A single tryptophan, accompanied by a phenylalanine and several charged side chains, marks a mostly helical site on the target, a KfrA N-terminal DNA-binding domain-containing protein from Burkholderiaceae.

Target sequence: MSAANTDTLARMRSALDQHTGGSLPAAELVKSWREAASALTLPPVFGQAMEELLRRLEMSAVFAQDSCSFSSTAVTDQLKRWLDKAATV

The binder is an antibody Fv, which starts as: VH: QVQLVQSGAEVKKPGASVKVSCKASGYIFTQYIMHWVRQAPGQGLEWMGRIIILFGITKYAPRLQDRVTMTRDTSTSTVYMELSSLRSEDTAVYYCAREEDFSLDYWGQGTTVTVSS VL: DVVMTQSPLSLPVTLGQPASISCKSSQSDVYRRRFSSLNWFQQRPGQSPRRLIYETSKRASGVPDRFSGSGSGTDFTLKISRVEAEDVGVYYCMQRLGTVITFGQGTRLEIK

A model of the two together, with the target as the first chain:
Amino acid sequence: MSAANTDTLARMRSALDQHTGGSLPAAELVKSWREAASALTLPPVFGQAMEELLRRLEMSAVFAQDSCSFSSTAVTDQLKRWLDKAATV
Amino acid sequence: QVQLVQSGAEVKKPGASVKVSCKASGYIFTQYIMHWVRQAPGQGLEWMGRIIILFGITKYAPRLQDRVTMTRDTSTSTVYMELSSLRSEDTAVYYCAREEDFSLDYWGQGTTVTVSS
Amino acid sequence: DVVMTQSPLSLPVTLGQPASISCKSSQSDVYRRRFSSLNWFQQRPGQSPRRLIYETSKRASGVPDRFSGSGSGTDFTLKISRVEAEDVGVYYCMQRLGTVITFGQGTRLEIK
Repeated sequence: MSAANTDTLARMRSALDQHTGGSLPAAELVKSWREAASALTLPPVFGQAMEELLRRLEMSAVFAQDSCSFSSTAVTDQLKRWLDKAATV
Repeated sequence: QVQLVQSGAEVKKPGASVKVSCKASGYIFTQYIMHWVRQAPGQGLEWMGRIIILFGITKYAPRLQDRVTMTRDTSTSTVYMELSSLRSEDTAVYYCAREEDFSLDYWGQGTTVTVSS
Repeated sequence: DVVMTQSPLSLPVTLGQPASISCKSSQSDVYRRRFSSLNWFQQRPGQSPRRLIYETSKRASGVPDRFSGSGSGTDFTLKISRVEAEDVGVYYCMQRLGTVITFGQGTRLEIK
């Protein structure tokens, strides 16, 4: 694992844990991850996957307001797996 | 030396399904995105969707979302596109195309799918 | 939704003469997509599409320098400085905006 990525990935995981624990809104999580991405050195496919997942999280938050039945748990699980794969680069 | 080799032509009846394969070689398969694009006879190119290979994450064109499924097998470096509930309008050449830097830099040879009764 | 409009749709050209193909994006809100870029593809008769231009003006590997791309905002152009017989085919512009790809209708280039 690249030493350059380690601190950034740790901050991203902390933000995700705060979100799943209820202390960080989805909008703040998305902002934090997009800002952190500029510091990462990863194959480009990681950035494309991250952006797709973040968009789904944004859409999930909008639907939850409109329908009250939408859940973001599947997306946050995929973000955890994204971090796990990124840590092995 | 990048190559995308697709499965052979298919003839199907309306209501059936078709599964087209695209075998990649000459690069690190999991580091890229694969798109599917189709072209009806005498018509232009229509984007169908894509799969982010490493993660298996898909996005489909809204018009096809209910009928298209894209999968991959990293052990054989192969991407699959399955289109169900076929109609005559689905008669087309189906292409896989690799994405690099927001562009489609390599294309498969195409797979002709004919839907006729 | 973004529509890519090409003109002309049919382009007969005399060998050795220049050719120019226009591609217009339908909406100014494409400016919000910083990663979008304009691509040009060539499809010769009976063949798969081939990339010519990416990032609006960069030639793909192996593409002759008689092909050039330009443009900004919503208006883009592909130029061929001197048309050769091998240039016969259909030319498509394409934009990727986020995860969605949109193609133009195609421009058929033929030799008079």

All structures and outcomes here are computed predictions of the interface, and none has been checked by experiment. The prefixes H: and L: mark the binder's heavy and light chains, each numbered sequentially, and unprefixed residues belong to the target. Each mutant is built on and compared with the incumbent, the best design so far.

Initially, CDR-H2 supplies most of the contacts. H:Phe55 lies against Phe46, Ala49, Trp82 and Lys85, H:Leu54 also meets Phe46, and H:Arg50 forms a salt bridge with Glu52.

Q: What happens on changing H:Gln31 to Gly, H:Arg50 to Lys, H:Ile52 to Thr and H:Phe55 to Tyr?

A: Predicted binding is greatly reduced, and the mutant cannot be placed reliably on the target. The substitutions alter the Glu52 salt bridge partner, make the side chain against Ala49 more polar, and add a hydroxyl to the ring beside Phe46 and Trp82. They also remove a glutamine that grazes Pro43 and Val45. Any of these could contribute.

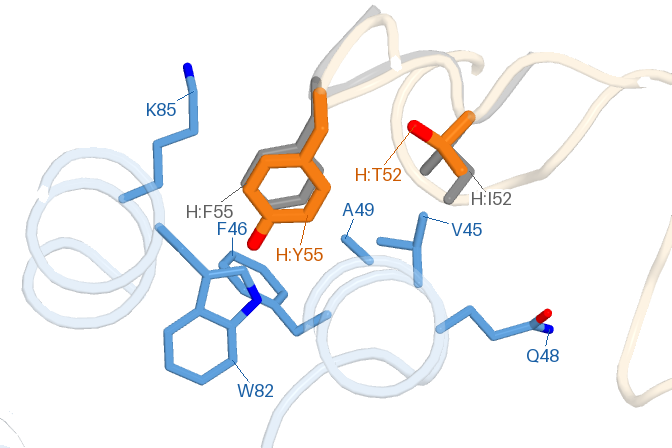
H:Phe55 to Tyr and H:Ile52 to Thr are overlaid on the starting pose, with old side chains gray, new ones orange, and target residues including Phe46, Ala49 and Trp82 blue. Each close-up shows one of several predicted models, with close polar atoms joined by dashes; the text counts only contacts that most of the models share.

Q: How does H:Ile57 to Met, in CDR-H2, fare?

A: It is superior by the score and becomes the incumbent. Methionine keeps isoleucine's contacts with Glu52 and Leu53 and adds Ala49, plausibly because its longer, flexible chain fits along the helix. Elsewhere, H:Gln31 settles against Pro43, while H:Ile33 loosens from Gln48 and H:Thr58 loses its backbone hydrogen bond to Arg56.

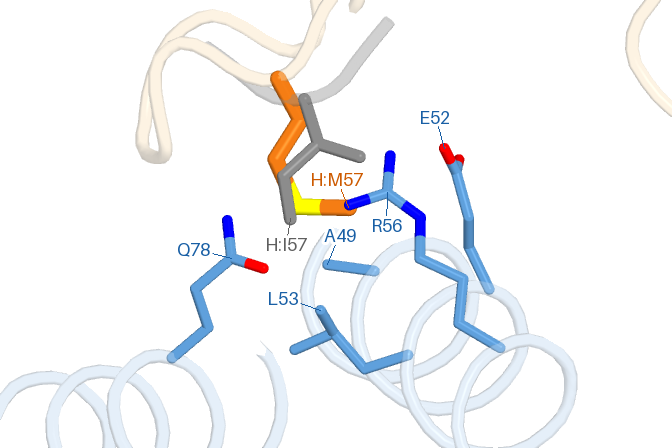
H:Ile57 to Met is shown with Ala49, Glu52, Leu53 and Arg56.

Q: What follows from H:Gln31 to Tyr together with L:Arg33 to Asp?

A: Predicted binding is improved, and both substitutions are carried forward. In CDR-H1, tyrosine rests on Pro43 as glutamine does, while the CDR-L1 position has no lasting target contact in either form. Aromatic rings often stack well on proline, but this mutant cannot assign the gain to either change.

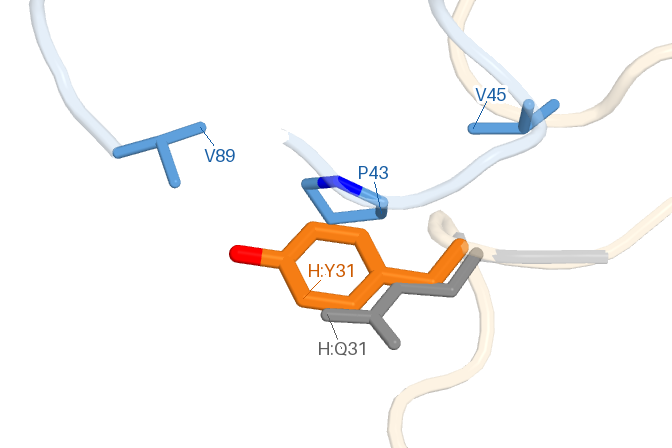
H:Gln31 to Tyr appears beside Pro43, Val45 and Val89.

Q: What is the effect of L:Thr56 to Val with L:Gly98 to Leu?

A: Predicted binding is essentially unchanged, so neither is kept. L:Val56 in CDR-L2, like the threonine, does not engage the target. The new CDR-L3 leucine just brushes Arg55, and L:Phe35 gains contact with Glu51, without evident benefit.

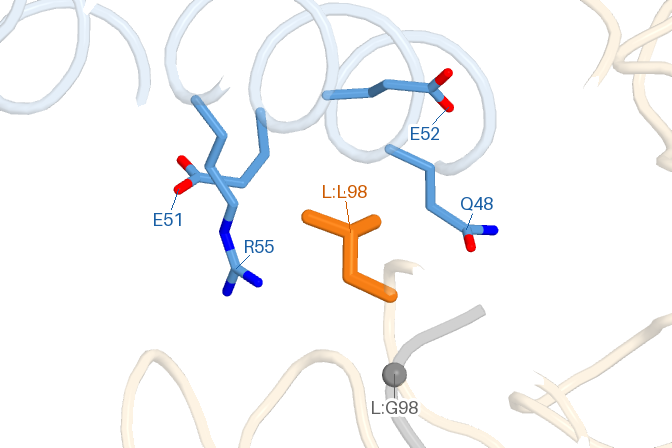
L:Gly98 to Leu is drawn with Gln48, Glu51, Glu52 and Arg55.

Q: How does H:Ile33 to Asn, in CDR-H1, compare?

A: It is expected to reduce affinity and is dropped. Isoleucine only skims Val45 and Gln48, whereas asparagine hydrogen-bonds to Gln48, and L:Thr99 gains contact with Glu52. However, L:Arg96 loses its own hydrogen bond to Gln48. The new bond may merely replace the old one, at the cost of stripping water from another polar group.

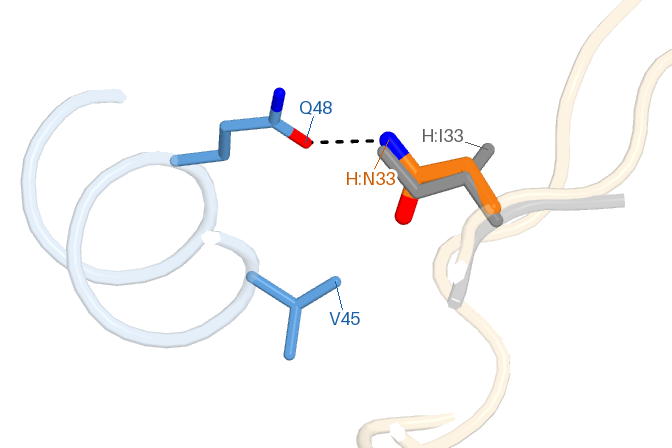
H:Ile33 to Asn is shown near Val45 and Gln48.

Q: What comes of H:Tyr31 to Arg, H:Leu54 to Gly, H:Phe55 to Ser and L:Arg96 to Lys?

A: The mutant is far inferior by the score, with no dependable binding geometry. Glycine and serine remove most of the hydrophobic bulk facing Phe46, Trp82 and Lys85, a likely cause. The ring on Pro43 and the arginine bonded to Gln48 are replaced too, so the blame cannot be apportioned.

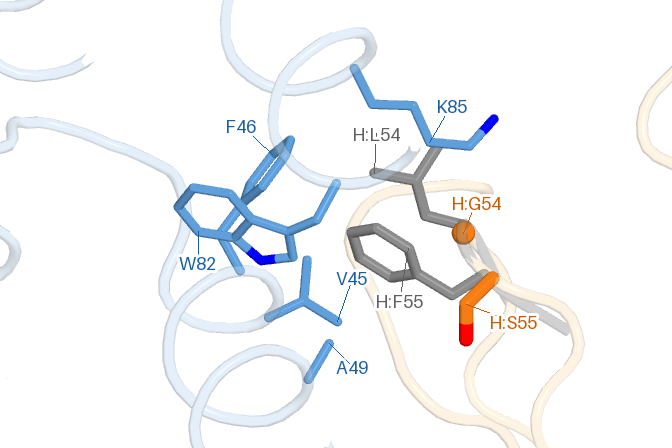
H:Phe55 to Ser and H:Leu54 to Gly are overlaid on the incumbent's pose near Phe46, Trp82 and Lys85.

Q: What does H:Tyr32 to His do?

A: It leaves predicted binding about the same, and the incumbent stays. Either ring at this CDR-H1 position makes only glancing contact with Val45, which suggests that little depends on it.

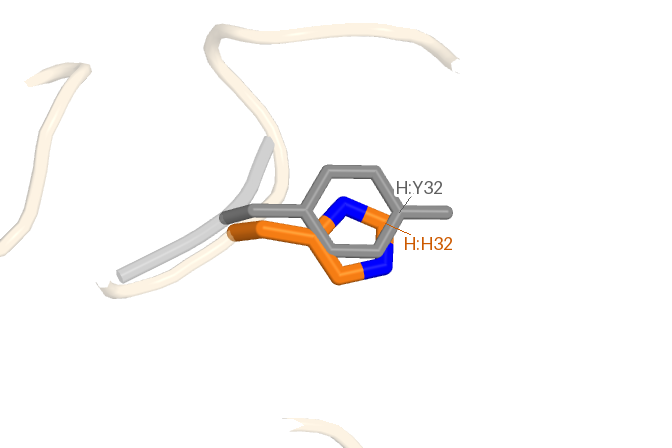
H:Tyr32 to His is shown with no target residue close enough to draw.

Q: What results from H:Thr30 to Phe, H:Leu54 to Gln, H:Phe55 to Trp and L:Arg32 to Gln?

A: Predicted binding falls sharply, and no convincing complex emerges. Glutamine puts a polar amide where leucine meets Phe46 and Lys85, and tryptophan may be too large for phenylalanine's niche. In the incumbent, H:Thr30 only grazes Val45 and L:Arg32 has no stable contact, so the CDR-H2 pair is the likelier cause, though it is not isolated.

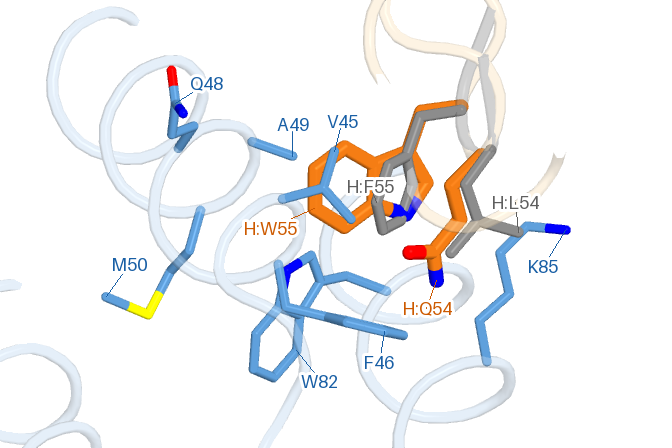
H:Phe55 to Trp and H:Leu54 to Gln are superimposed on the incumbent's pose beside Phe46, Ala49, Trp82 and Lys85.

Q: How does H:Leu54 to Lys fare on its own?

A: It is expected to reduce affinity severely. Leucine's contacts with Phe46 and Lys85 give way to a complex too uncertain to interpret. A positive charge probably suits neither the nonpolar ring nor the neighboring lysine, and this single substitution shows that the position matters in its own right.

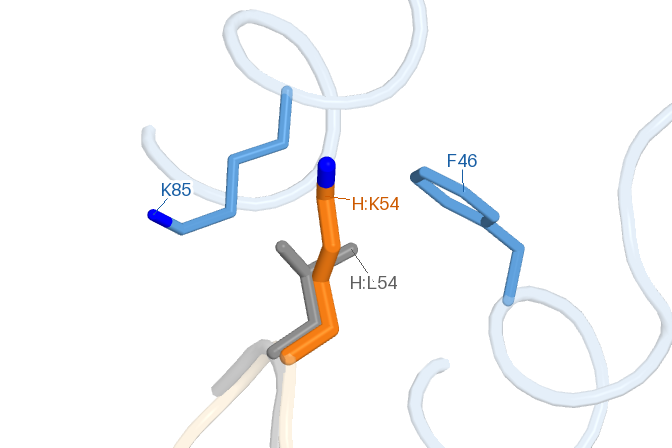
H:Leu54 to Lys is drawn with Phe46 and Lys85.

Q: What about H:Phe55 to Asp with H:Glu99 to Tyr?

A: Predicted binding is much reduced, and the binder has no trustworthy placement. A short, charged aspartate seems a poor replacement for a ring lying among Phe46, Ala49 and Trp82, even with Lys85 nearby. The bulkier CDR-H3 residue, where glutamate lightly touches Gln48, may also contribute.

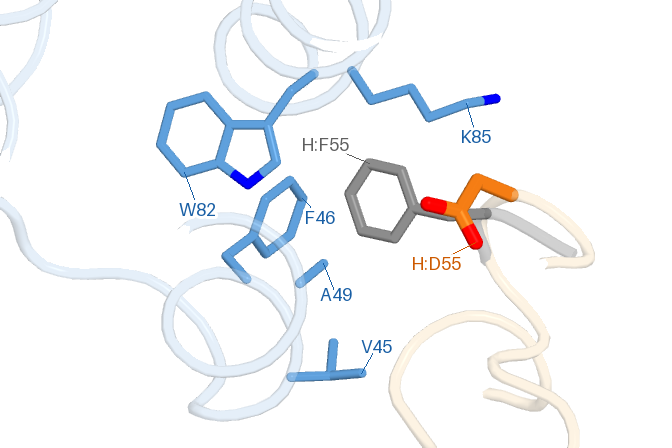
H:Phe55 to Asp is overlaid on the incumbent's pose among Phe46, Ala49, Trp82 and Lys85.

Q: What does the charge reversal L:Arg32 to Glu bring?

A: The mutant is about level by the score and is not adopted. Neither side chain holds a target contact, so the charge at this CDR-L1 position appears to matter little.

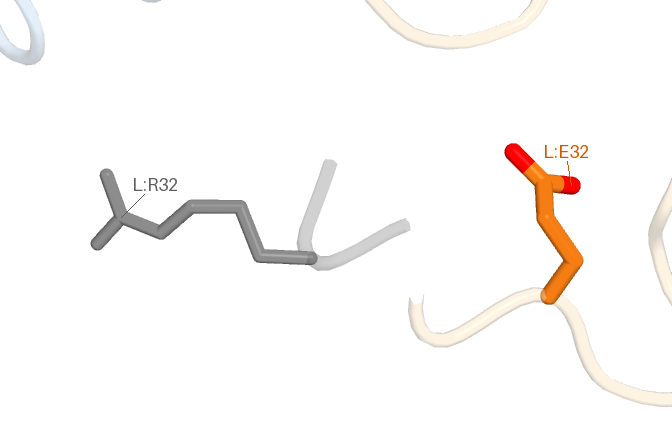
L:Arg32 to Glu is shown with the old binder laid onto the new pose and no target residue in range.

Q: And H:Tyr32 to His combined with L:Arg32 to Leu?

A: Predicted binding is again practically unchanged, and the incumbent stands. Histidine skims Val45 as tyrosine does, and leucine engages the target no more than arginine. Both positions look peripheral.

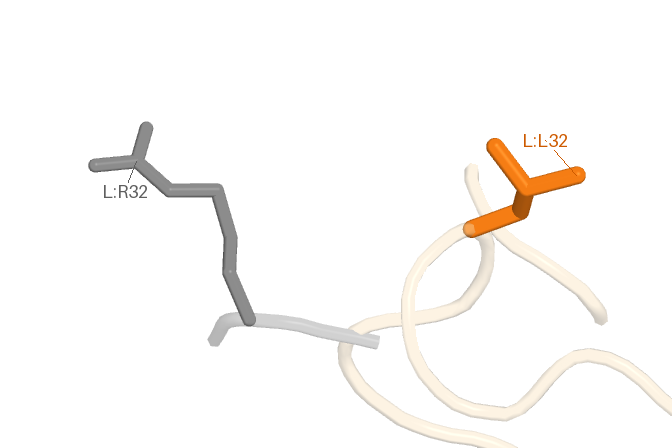
L:Arg32 to Leu appears with the old binder laid onto the new pose and no target residue near enough to draw.

Q: What is the outcome of H:Tyr31 to Ile?

A: This mutant is far inferior by the score. Isoleucine still lies against Pro43, so the contacts alone do not explain the drop. One possibility is that a side chain branched close to the backbone fits here less well than tyrosine or glutamine.

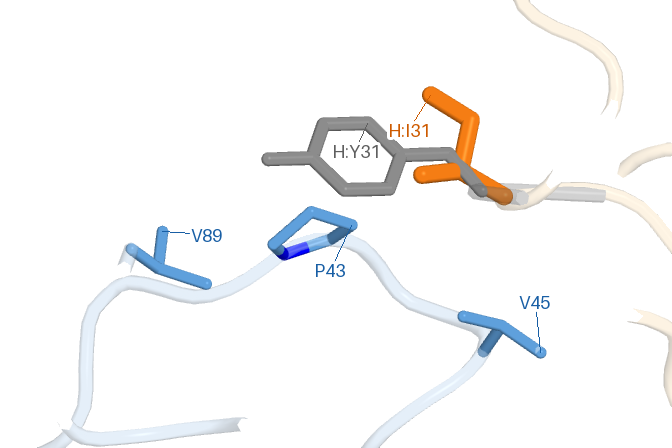
H:Tyr31 to Ile is shown beside Pro43, Val45 and Val89.

Q: What happens with H:Leu54 to Ile, L:Leu97 to Gly, L:Gly98 to Leu and L:Ile101 to Ala?

A: The set is expected to enhance affinity, and the mutant becomes the incumbent. H:Ile54 preserves the contacts with Phe46 and Lys85. L:Leu98 now rests against Glu51 and Arg55, where glycine offers no steady contact, while the other two CDR-L3 positions stay off the target. H:Ile33 gains packing against Val45, H:Phe55 adds a backbone hydrogen bond to Arg81, and H:Glu99 replaces L:Arg96 as the hydrogen-bond partner of Gln48.

The same L:Leu98 only brushes Arg55 in the earlier, neutral mutant, so its smaller neighbors may let the loop settle closer. No single substitution can be credited.

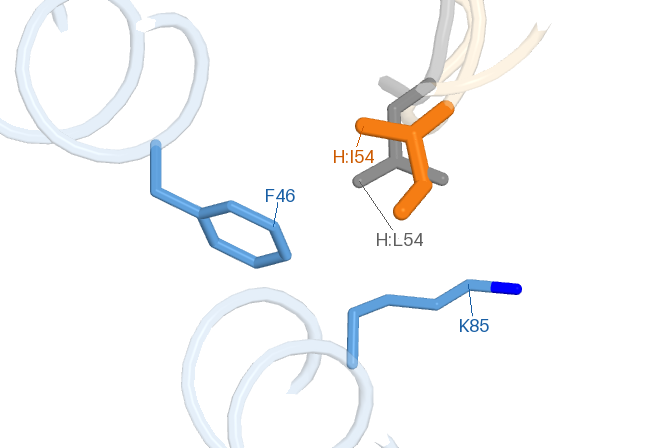
H:Leu54 to Ile is drawn with Phe46 and Lys85.

Q: On this background, what does L:Thr56 to Val do alone?

A: Predicted binding hardly moves, and threonine is retained. The two side chains are similar in shape and neither keeps contact with the target, so exchanging a hydroxyl for a methyl presumably leaves the interface undisturbed.

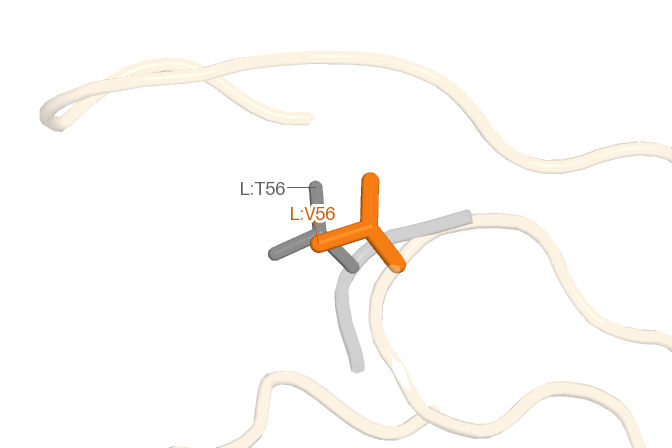
L:Thr56 to Val is shown with no target residue within drawing distance.

Q: How does H:Phe102 to Leu with L:Val100 to Gln compare?

A: It roughly ties the incumbent by the score and is not carried forward. In CDR-H3, phenylalanine's packing against Gln48 dwindles to a light touch from leucine, but L:Phe35 gains contact with Gln48, perhaps compensating. Neither L:Val100 nor its replacement engages the target.

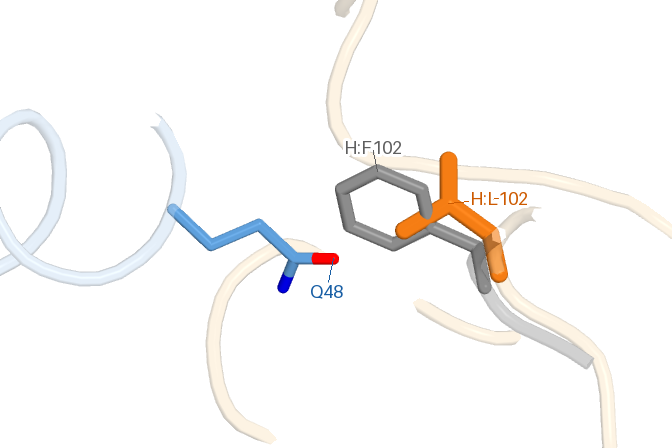
H:Phe102 to Leu appears next to Gln48.

The best design overall carries H:Tyr31, H:Ile54, H:Met57, L:Asp33, L:Gly97, L:Leu98 and L:Ala101. It is far superior to the start by the score, and its interface is predicted with confidence.

Its sequence is: VH: QVQLVQSGAEVKKPGASVKVSCKASGYIFTYYIMHWVRQAPGQGLEWMGRIIIIFGMTKYAPRLQDRVTMTRDTSTSTVYMELSSLRSEDTAVYYCAREEDFSLDYWGQGTTVTVSS VL: DVVMTQSPLSLPVTLGQPASISCKSSQSDVYRDRFSSLNWFQQRPGQSPRRLIYETSKRASGVPDRFSGSGSGTDFTLKISRVEAEDVGVYYCMQRGLTVATFGQGTRLEIK

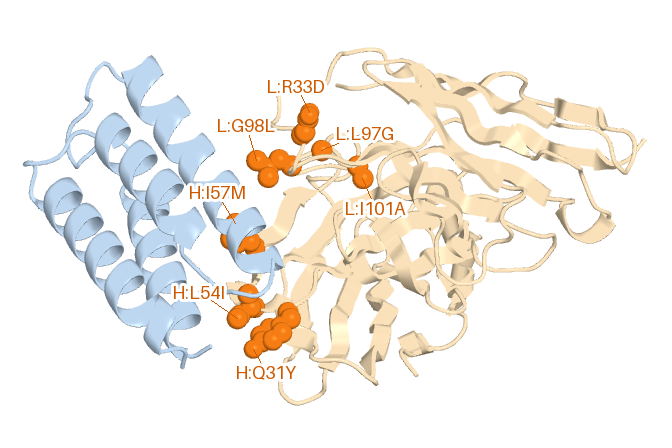
The final complex shows the target in pale blue and the binder in pale orange, with side chains that differ from the start as orange spheres.

The predictions favor a hydrophobic CDR-H2 at the center of the interface. That means phenylalanine at H:55 against Phe46, Ala49, Trp82 and Lys85, leucine or isoleucine at H:54, and methionine at H:57 reaching across Ala49, Glu52 and Leu53. H:Ile52 on Ala49 and the H:Arg50 salt bridge to Glu52 persist, although neither is tested alone. Around this core, the predictions favor tyrosine at H:31 on Pro43, isoleucine over asparagine at H:33, and a CDR-L3 that brings L:Leu98 against Glu51 and Arg55.

They disfavor lysine at H:54 and isoleucine at H:31. Every mutant that replaces H:Phe55 also fares badly, even with another aromatic ring, though always alongside other substitutions. The changes tried at H:32, L:32 and L:56 offer no predicted gain.